# Mutating a minibinder against Shewanella sediminis Ssed_2836

The target was Ssed_2836, a UPF0227 protein from Shewanella sediminis. Its binding site was a mostly helical surface with adjoining loops, where hydrophobic side chains lay among polar and charged ones.

Target sequence: MILYLHGFDATSPGNHEKMRQLQFIDKDVRLVSYSTLHPKHDMQHLLNEVSRQLQQSDDSDPIIIGVGLGAYWAERIGFLNGIRSVLINPNLNPQENMVGRIDRPEEYADIAGKCVSEFRGKNQGKALVILSRKDQVNDNQSVSEQLGGFYQICWDEEQPHKFPVLASHLPQINLFKQA

Starting sequence of the 71-residue binder: GRRYRRSAANEVYQIIWLIEMGIDIDNMEAEIQQAEARLSSLPGEERAEYERLLAEARQKLDLAKEELRNQ

The two are predicted to dock like this:
Amino acid sequence: MILYLHGFDATSPGNHEKMRQLQFIDKDVRLVSYSTLHPKHDMQHLLNEVSRQLQQSDDSDPIIIGVGLGAYWAERIGFLNGIRSVLINPNLNPQENMVGRIDRPEEYADIAGKCVSEFRGKNQGKALVILSRKDQVNDNQSVSEQLGGFYQICWDEEQPHKFPVLASHLPQINLFKQA
Amino acid sequence: GRRYRRSAANEVYQIIWLIEMGIDIDNMEAEIQQAEARLSSLPGEERAEYERLLAEARQKLDLAKEELRNQ
């Protein structure tokens, strides 16, 4: 089973494109939708819904995959469920870059300051990070520096921020899921 | 390989996170009691870490409850 978390643009066609490609690895690909607008509510919703989906599967090696803001959540929810995550162009600073885009961006600062601080040390090797060199939204060099001590970093030379084409990375994602 | 199972430690991390965020506090006493009931069934090293995490969760819950009483 592969759980998929969309980015801030929940209706991006790139979400469906990635989910369809992931079906070459595993036919059981499930979208877990969340508001993107209400961080504390999204936290509780994602915890509850991911737990429910895991209970409805016999897969011994489920993974959670997210893009942008969805990767921010995939890392945390993945850790809290003890499952591997794939982080595509992750948003590491929603407390900063969501200001002016949602009503209560301070909820991300509260989450960052309180919840399971230093969790990456307890999550060593449990995520695969895929970064676009052509990403004009993220500072992916900084992302690689922050995450490279904990997780394997894979660079892509072609894809934009929303990463519509996963095809060249599917073999590595499959090996990571089964590791 | 076998069926996916959440580790005992990950269960307690979720409880701690919810308490820290002030989410679902009224249910956290029951959640901690259920987690404590599993303690004797865990192997040595896993049990020791679980015990330490439960003690932390209990302390945080007691502080959160005391704050609510003082409002």

All structures and binding outcomes here were predicted by computation, and none was measured.

At the start, the binder's first helix lay across target M43, L47, F79 and L80, while its N-terminal loop reached target N81 and the stretch from S51 to P62. Each mutant was made from, and compared with, the best design so far, called the baseline.

## 1. R2->N

R2->N, in the binder's N-terminal loop, left predicted binding about the same. Arginine had only grazed target S60, whereas asparagine hydrogen-bonded to it through the backbone. Binder Y4 gained a backbone hydrogen bond with target D59, but binder W17 lost contact with target V116. The mutation was not kept.

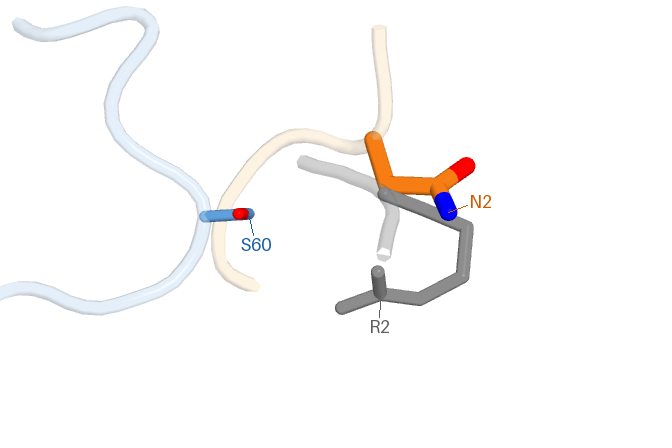
R2->N beside target S60, with the old side chain gray, the new one orange and the target blue. Throughout, dashed lines are the polar contacts of just the one model drawn; the text goes by what most predictions agree on, which may be fewer bonds.

## 2. Q14->D and W17->M

Together, Q14->D and W17->M in the first helix were predicted to destabilize the complex. Binder Q14 had rested against target L47 and L80 and hydrogen-bonded to the L80 backbone, while binder W17 had covered target M43, L47, L80, C115 and V116. The mutant could not be placed reliably on the target and was discarded. A charged aspartate beside leucines may have been costly, but neither mutation was tested alone.

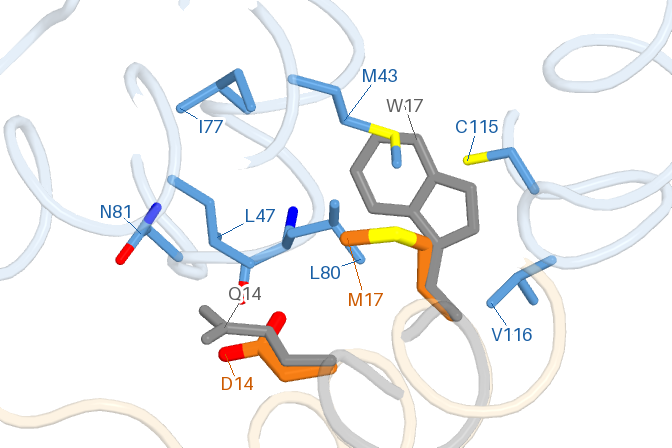
Q14->D and W17->M with target residues including M43, L47, L80 and V116.

## 3. R3->N

The loop mutation R3->N was predicted to be tolerated. Arginine had formed a salt bridge with target D58 and a hydrogen bond to the backbone of target Q55; asparagine merely brushed target S57 and D58. New contacts from binder Y4 to target G82 and binder I23 to target K40 may have compensated. The baseline stood.

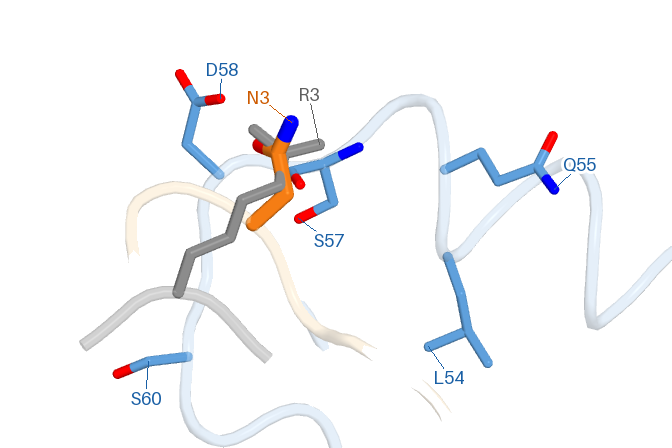
R3->N near target L54, Q55, S57, D58 and S60.

## 4. R6->L and N10->V

The mutant carrying R6->L and N10->V was a poorer predicted binder and was dropped. In the binder's loop, R6 had hydrogen-bonded to target S51 and N81, and in its first helix, N10 had leaned on target L80. No dependable binding arrangement emerged for the mutant. Leucine and valine side chains cannot form hydrogen bonds, a plausible handicap here, although their effects could not be separated.

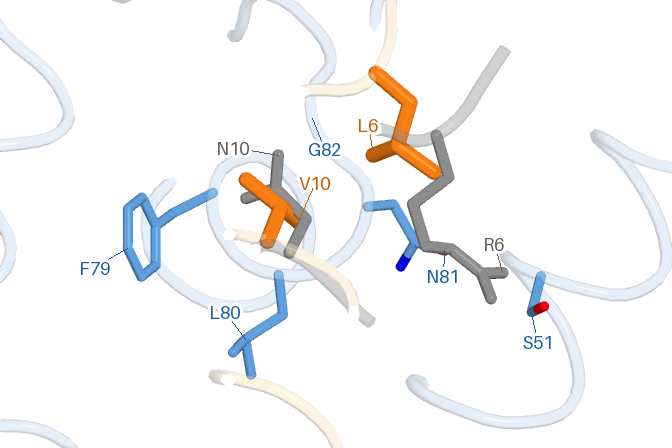
R6->L and N10->V with target S51, F79, L80, N81 and G82.

## 5. W17->Q

W17->Q, in the first helix, was predicted to stabilize the complex and entered the baseline. Glutamine retained tryptophan's contacts with target M43 and L80, gave up those with L47, C115 and V116, and added a hydrogen bond to the target K114 backbone. Binder Y4 also gained a backbone bond with target D59. A slimmer side chain with a polar tip probably suited this spot, where hydrophobic groups lay next to accessible backbone.

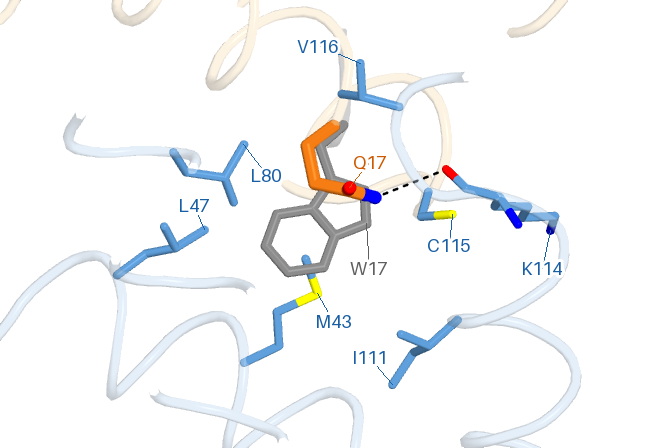
W17->Q among target residues including M43, L47, L80 and K114.

## 6. D24->S

Predicted binding was essentially unchanged by D24->S, in the loop after the first helix. Serine hydrogen-bonded to target Q44, which aspartate had hardly reached. Elsewhere, binder Q17 gained a bond to the target V116 backbone, while binder R3 and R6 lost bonds to target Q55 and N81, respectively. These shifts may have cancelled out, and the binder kept D24.

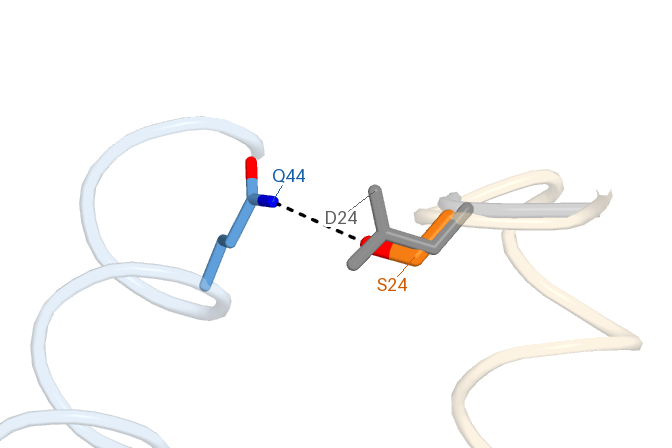
D24->S next to target Q44.

## 7. R2->K and Y13->L

With R2->K and Y13->L, predicted binding was slightly stronger, and both were carried forward. Lysine, like arginine, only skimmed target S60. In the first helix, tyrosine had lain against target F79, V116 and K122, whereas leucine made glancing contact with F79 and L80.

Binder N10 shifted from target N81 to L80, binder L18 reached target Q44, and binder E20 replaced Q17 as a hydrogen-bond partner of target K114. The small gain may have come from this resettling of the helix, but it could not be assigned to either mutation.

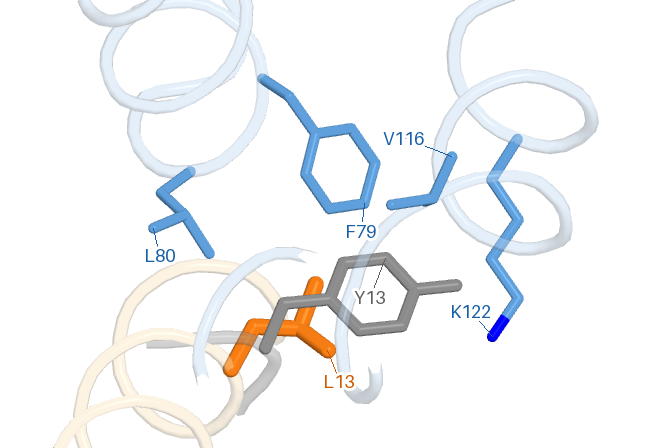
Y13->L with target F79, L80, V116 and K122.

## 8. R3->H

R3->H was predicted to diminish binding and was not adopted. Histidine stayed against target D58 but lacked arginine's hydrogen bonds to the backbone of target Q55 and S57. The binder's first helix also lost interactions with target K40, M43 and K114, while gaining some with V116. Because asparagine had been tolerated here on an earlier baseline, the loss of arginine's charge or reach was unlikely to be the whole explanation.

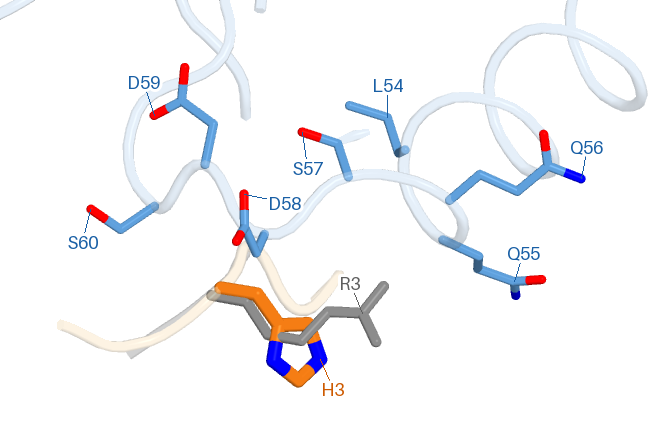
R3->H beside the target segment from L54 to S60.

## 9. M21->I

At the end of the first helix, M21->I was predicted to be neutral. Methionine had contacted target K40, I111 and K114, with a backbone hydrogen bond to K40. Isoleucine lost that bond and settled against target K40, M43 and C115. One set of hydrophobic contacts apparently substituted for another, and methionine stayed in the baseline.

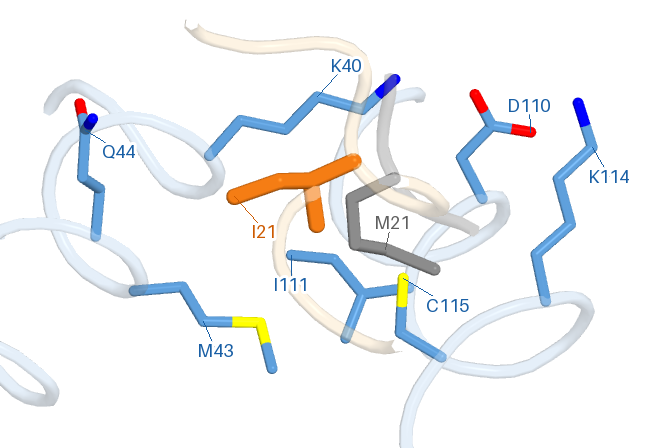
M21->I among target residues including K40, M43, I111, K114 and C115.

## 10. E20->G

E20->G, late in the first helix, was predicted to boost binding greatly, and this mutant became the baseline. Glutamate had made a backbone hydrogen bond to target K114, whereas glycine scarcely met K114 and C115. The gains appeared nearby: binder L13 and I16 came to rest on target V116, and binder Q17 hydrogen-bonded to target R76, although binder L18 lost target Q44.

Glycine usually costs a helix some stability. Here, removing the side chain may have let neighboring residues sit better, showing how a position can matter beyond its own contacts.

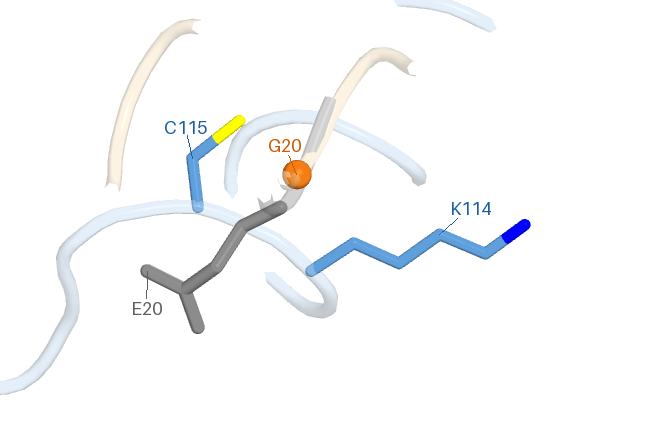
E20->G beside target K114 and C115.

## 11. D24->L

D24->L made no appreciable difference to predicted binding and was left behind. Leucine, like aspartate, had only marginal contact with target Q44, though binder L18 regained its contact with that residue. Along with the serine result, this suggested that the loop position was too peripheral for its chemistry to matter much.

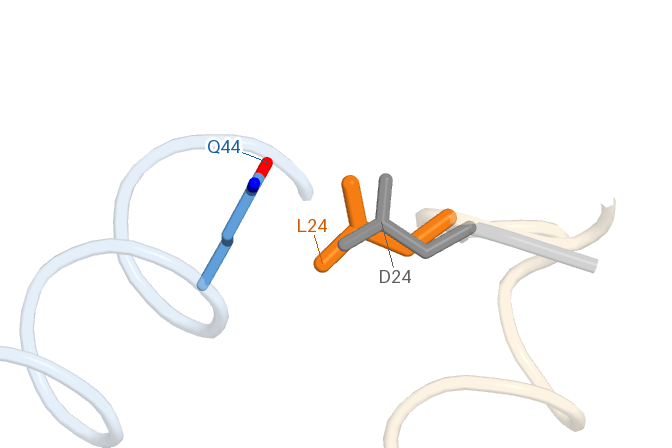
D24->L next to target Q44.

## 12. R3->K and Q33->R

The pair R3->K and Q33->R was predicted to be tolerated, and the baseline did not change. Lysine exchanged arginine's hydrogen bond to the target Q55 backbone for a salt bridge with target D58. Position 33, on the binder's second helix, had no lasting contact with the target before or after. Exposed salt bridges compete with water, which may explain why this one brought no clear benefit.

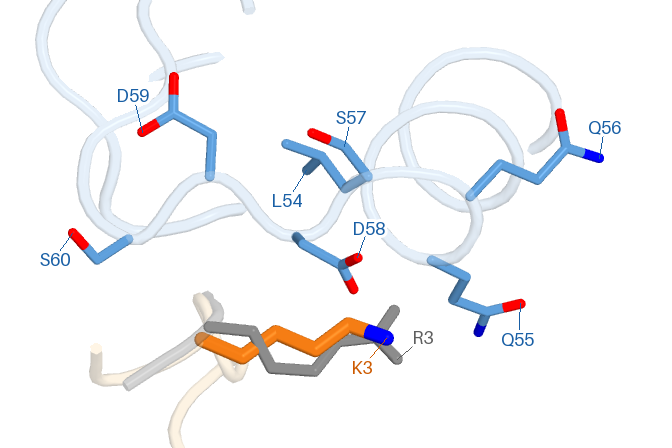
R3->K with target residues including Q55 and D58.

## 13. R6->S and L18->M

Predicted binding was weaker with R6->S and L18->M, so neither was kept. In the loop, serine lost arginine's hydrogen bonds to target S51 and N81 and found no steady partner. In the first helix, methionine preserved leucine's contact with target L47 and added Q44. The contacts made the loss of binder R6 the likelier cause, in line with mutant 4, but both mutants carried a second mutation.

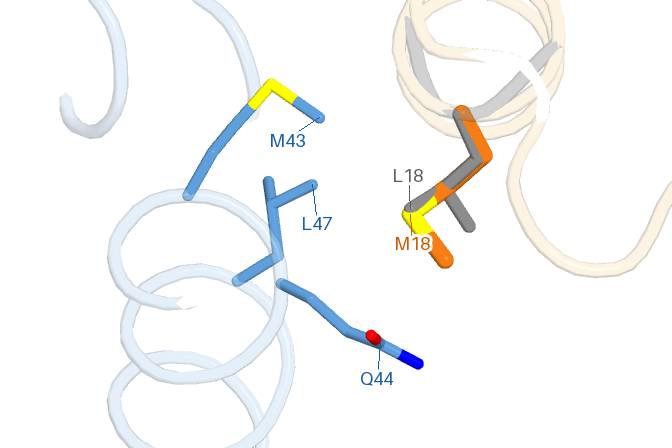
L18->M with target M43, Q44 and L47.

## 14. Q17->I and R52->W

Combining Q17->I with R52->W was predicted to be severely damaging, and the baseline stood. Binder Q17 had nestled against target M43, L80 and C115 while hydrogen-bonding to target R76 and the V116 backbone. Binder R52, on the third helix, had sat near the like charge of target K122. The mutant had no trustworthy bound structure to inspect. Isoleucine could not have reproduced glutamine's side-chain hydrogen bonds, but the bulky tryptophan may also have contributed.

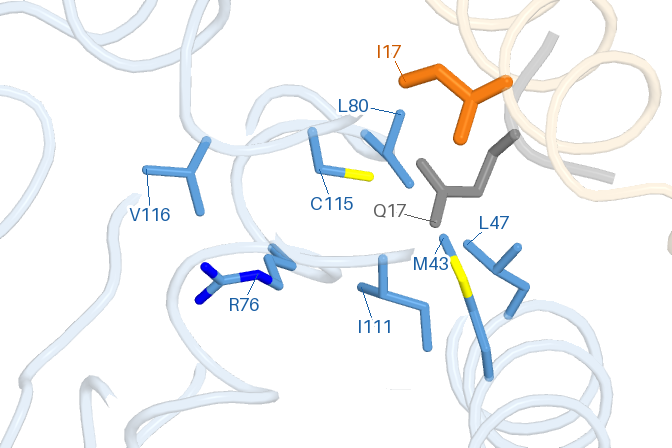
Q17->I among target residues including M43, R76, L80, C115 and V116.

## 15. R3->K

On its own, R3->K gave a comparable predicted binder and was not retained. Lysine kept the hydrogen bond to the target Q55 backbone and lay against target D58, while binder E67 gained a salt bridge with target K114. As in mutant 12, one long, positive side chain seemed able to stand in for the other.

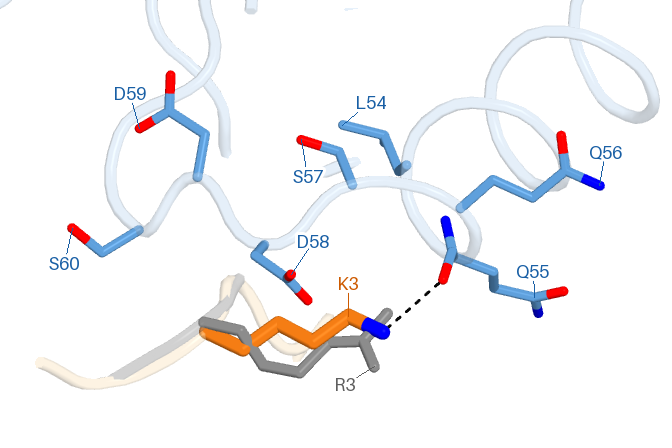
R3->K alongside target residues L54 to S60.

## 16. Q17->W

Q17->W, a return to the starting residue, was predicted to destabilize the complex and was rejected. Tryptophan touched target M43, R76, L80, C115 and V116 but made neither of glutamine's hydrogen bonds. Binder L13 and I16 also lost their hold on target V116, suggesting that the large ring disturbed the seating of the helix. Glutamine had thus outperformed tryptophan in two different backgrounds.

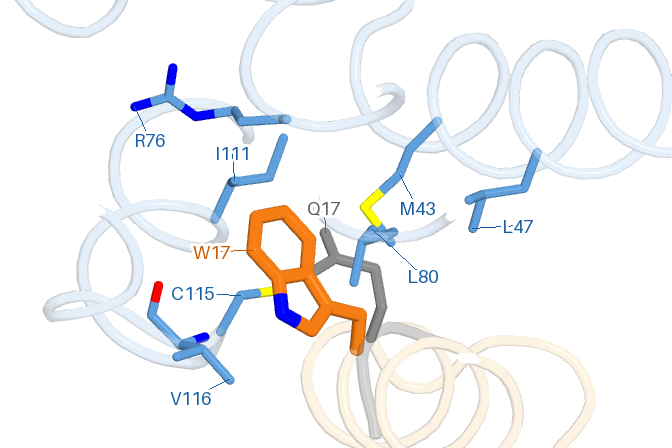
Q17->W among target residues including M43, R76, L80, C115 and V116.

## The final design

The best design was mutant 10, which carried R2->K, Y13->L, W17->Q and E20->G and was a far better predicted binder than the start.

Final sequence: GKRYRRSAANEVLQIIQLIGMGIDIDNMEAEIQQAEARLSSLPGEERAEYERLLAEARQKLDLAKEELRNQ

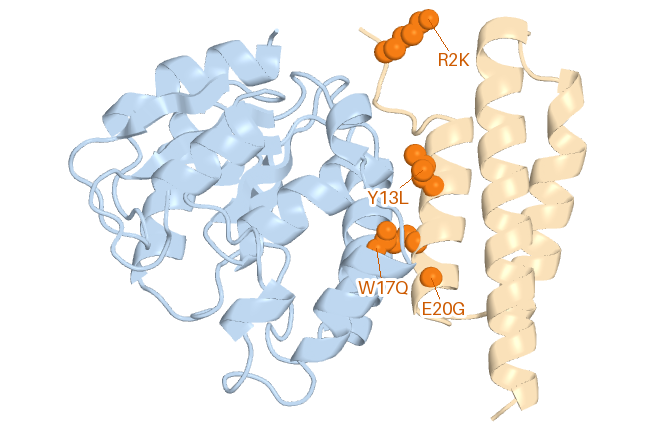
The whole final complex, with the target pale blue, the binder pale orange and the side chains that differ from the start as orange spheres.

## What the target wanted from a binder

The predictions favored a first helix that mixed hydrophobic contact with well-placed amides. Binder L13, I16, L18 and M21 together covered target F79, V116, L47, M43 and I111, while binder N10, Q14 and Q17 hydrogen-bonded to the target backbone. The clearest preferences, each isolated by a single mutation, were glutamine over tryptophan at binder position 17 and glycine over glutamate at position 20.

In the binder's N-terminal loop, the aromatic Y4 lay against target L54, P62 and I83, though it was never varied, and binder R6 bridged target S51 and N81. Binder position 3 accepted arginine, lysine or asparagine, position 21 accepted methionine or isoleucine, and position 24 showed no preference among the residues tried.

The predictions argued against histidine at binder position 3 and a large aromatic ring at 17. With less certainty, since the mutations came in pairs, they also favored keeping binder R6, N10 and Q14 and avoiding purely hydrophobic side chains at 17.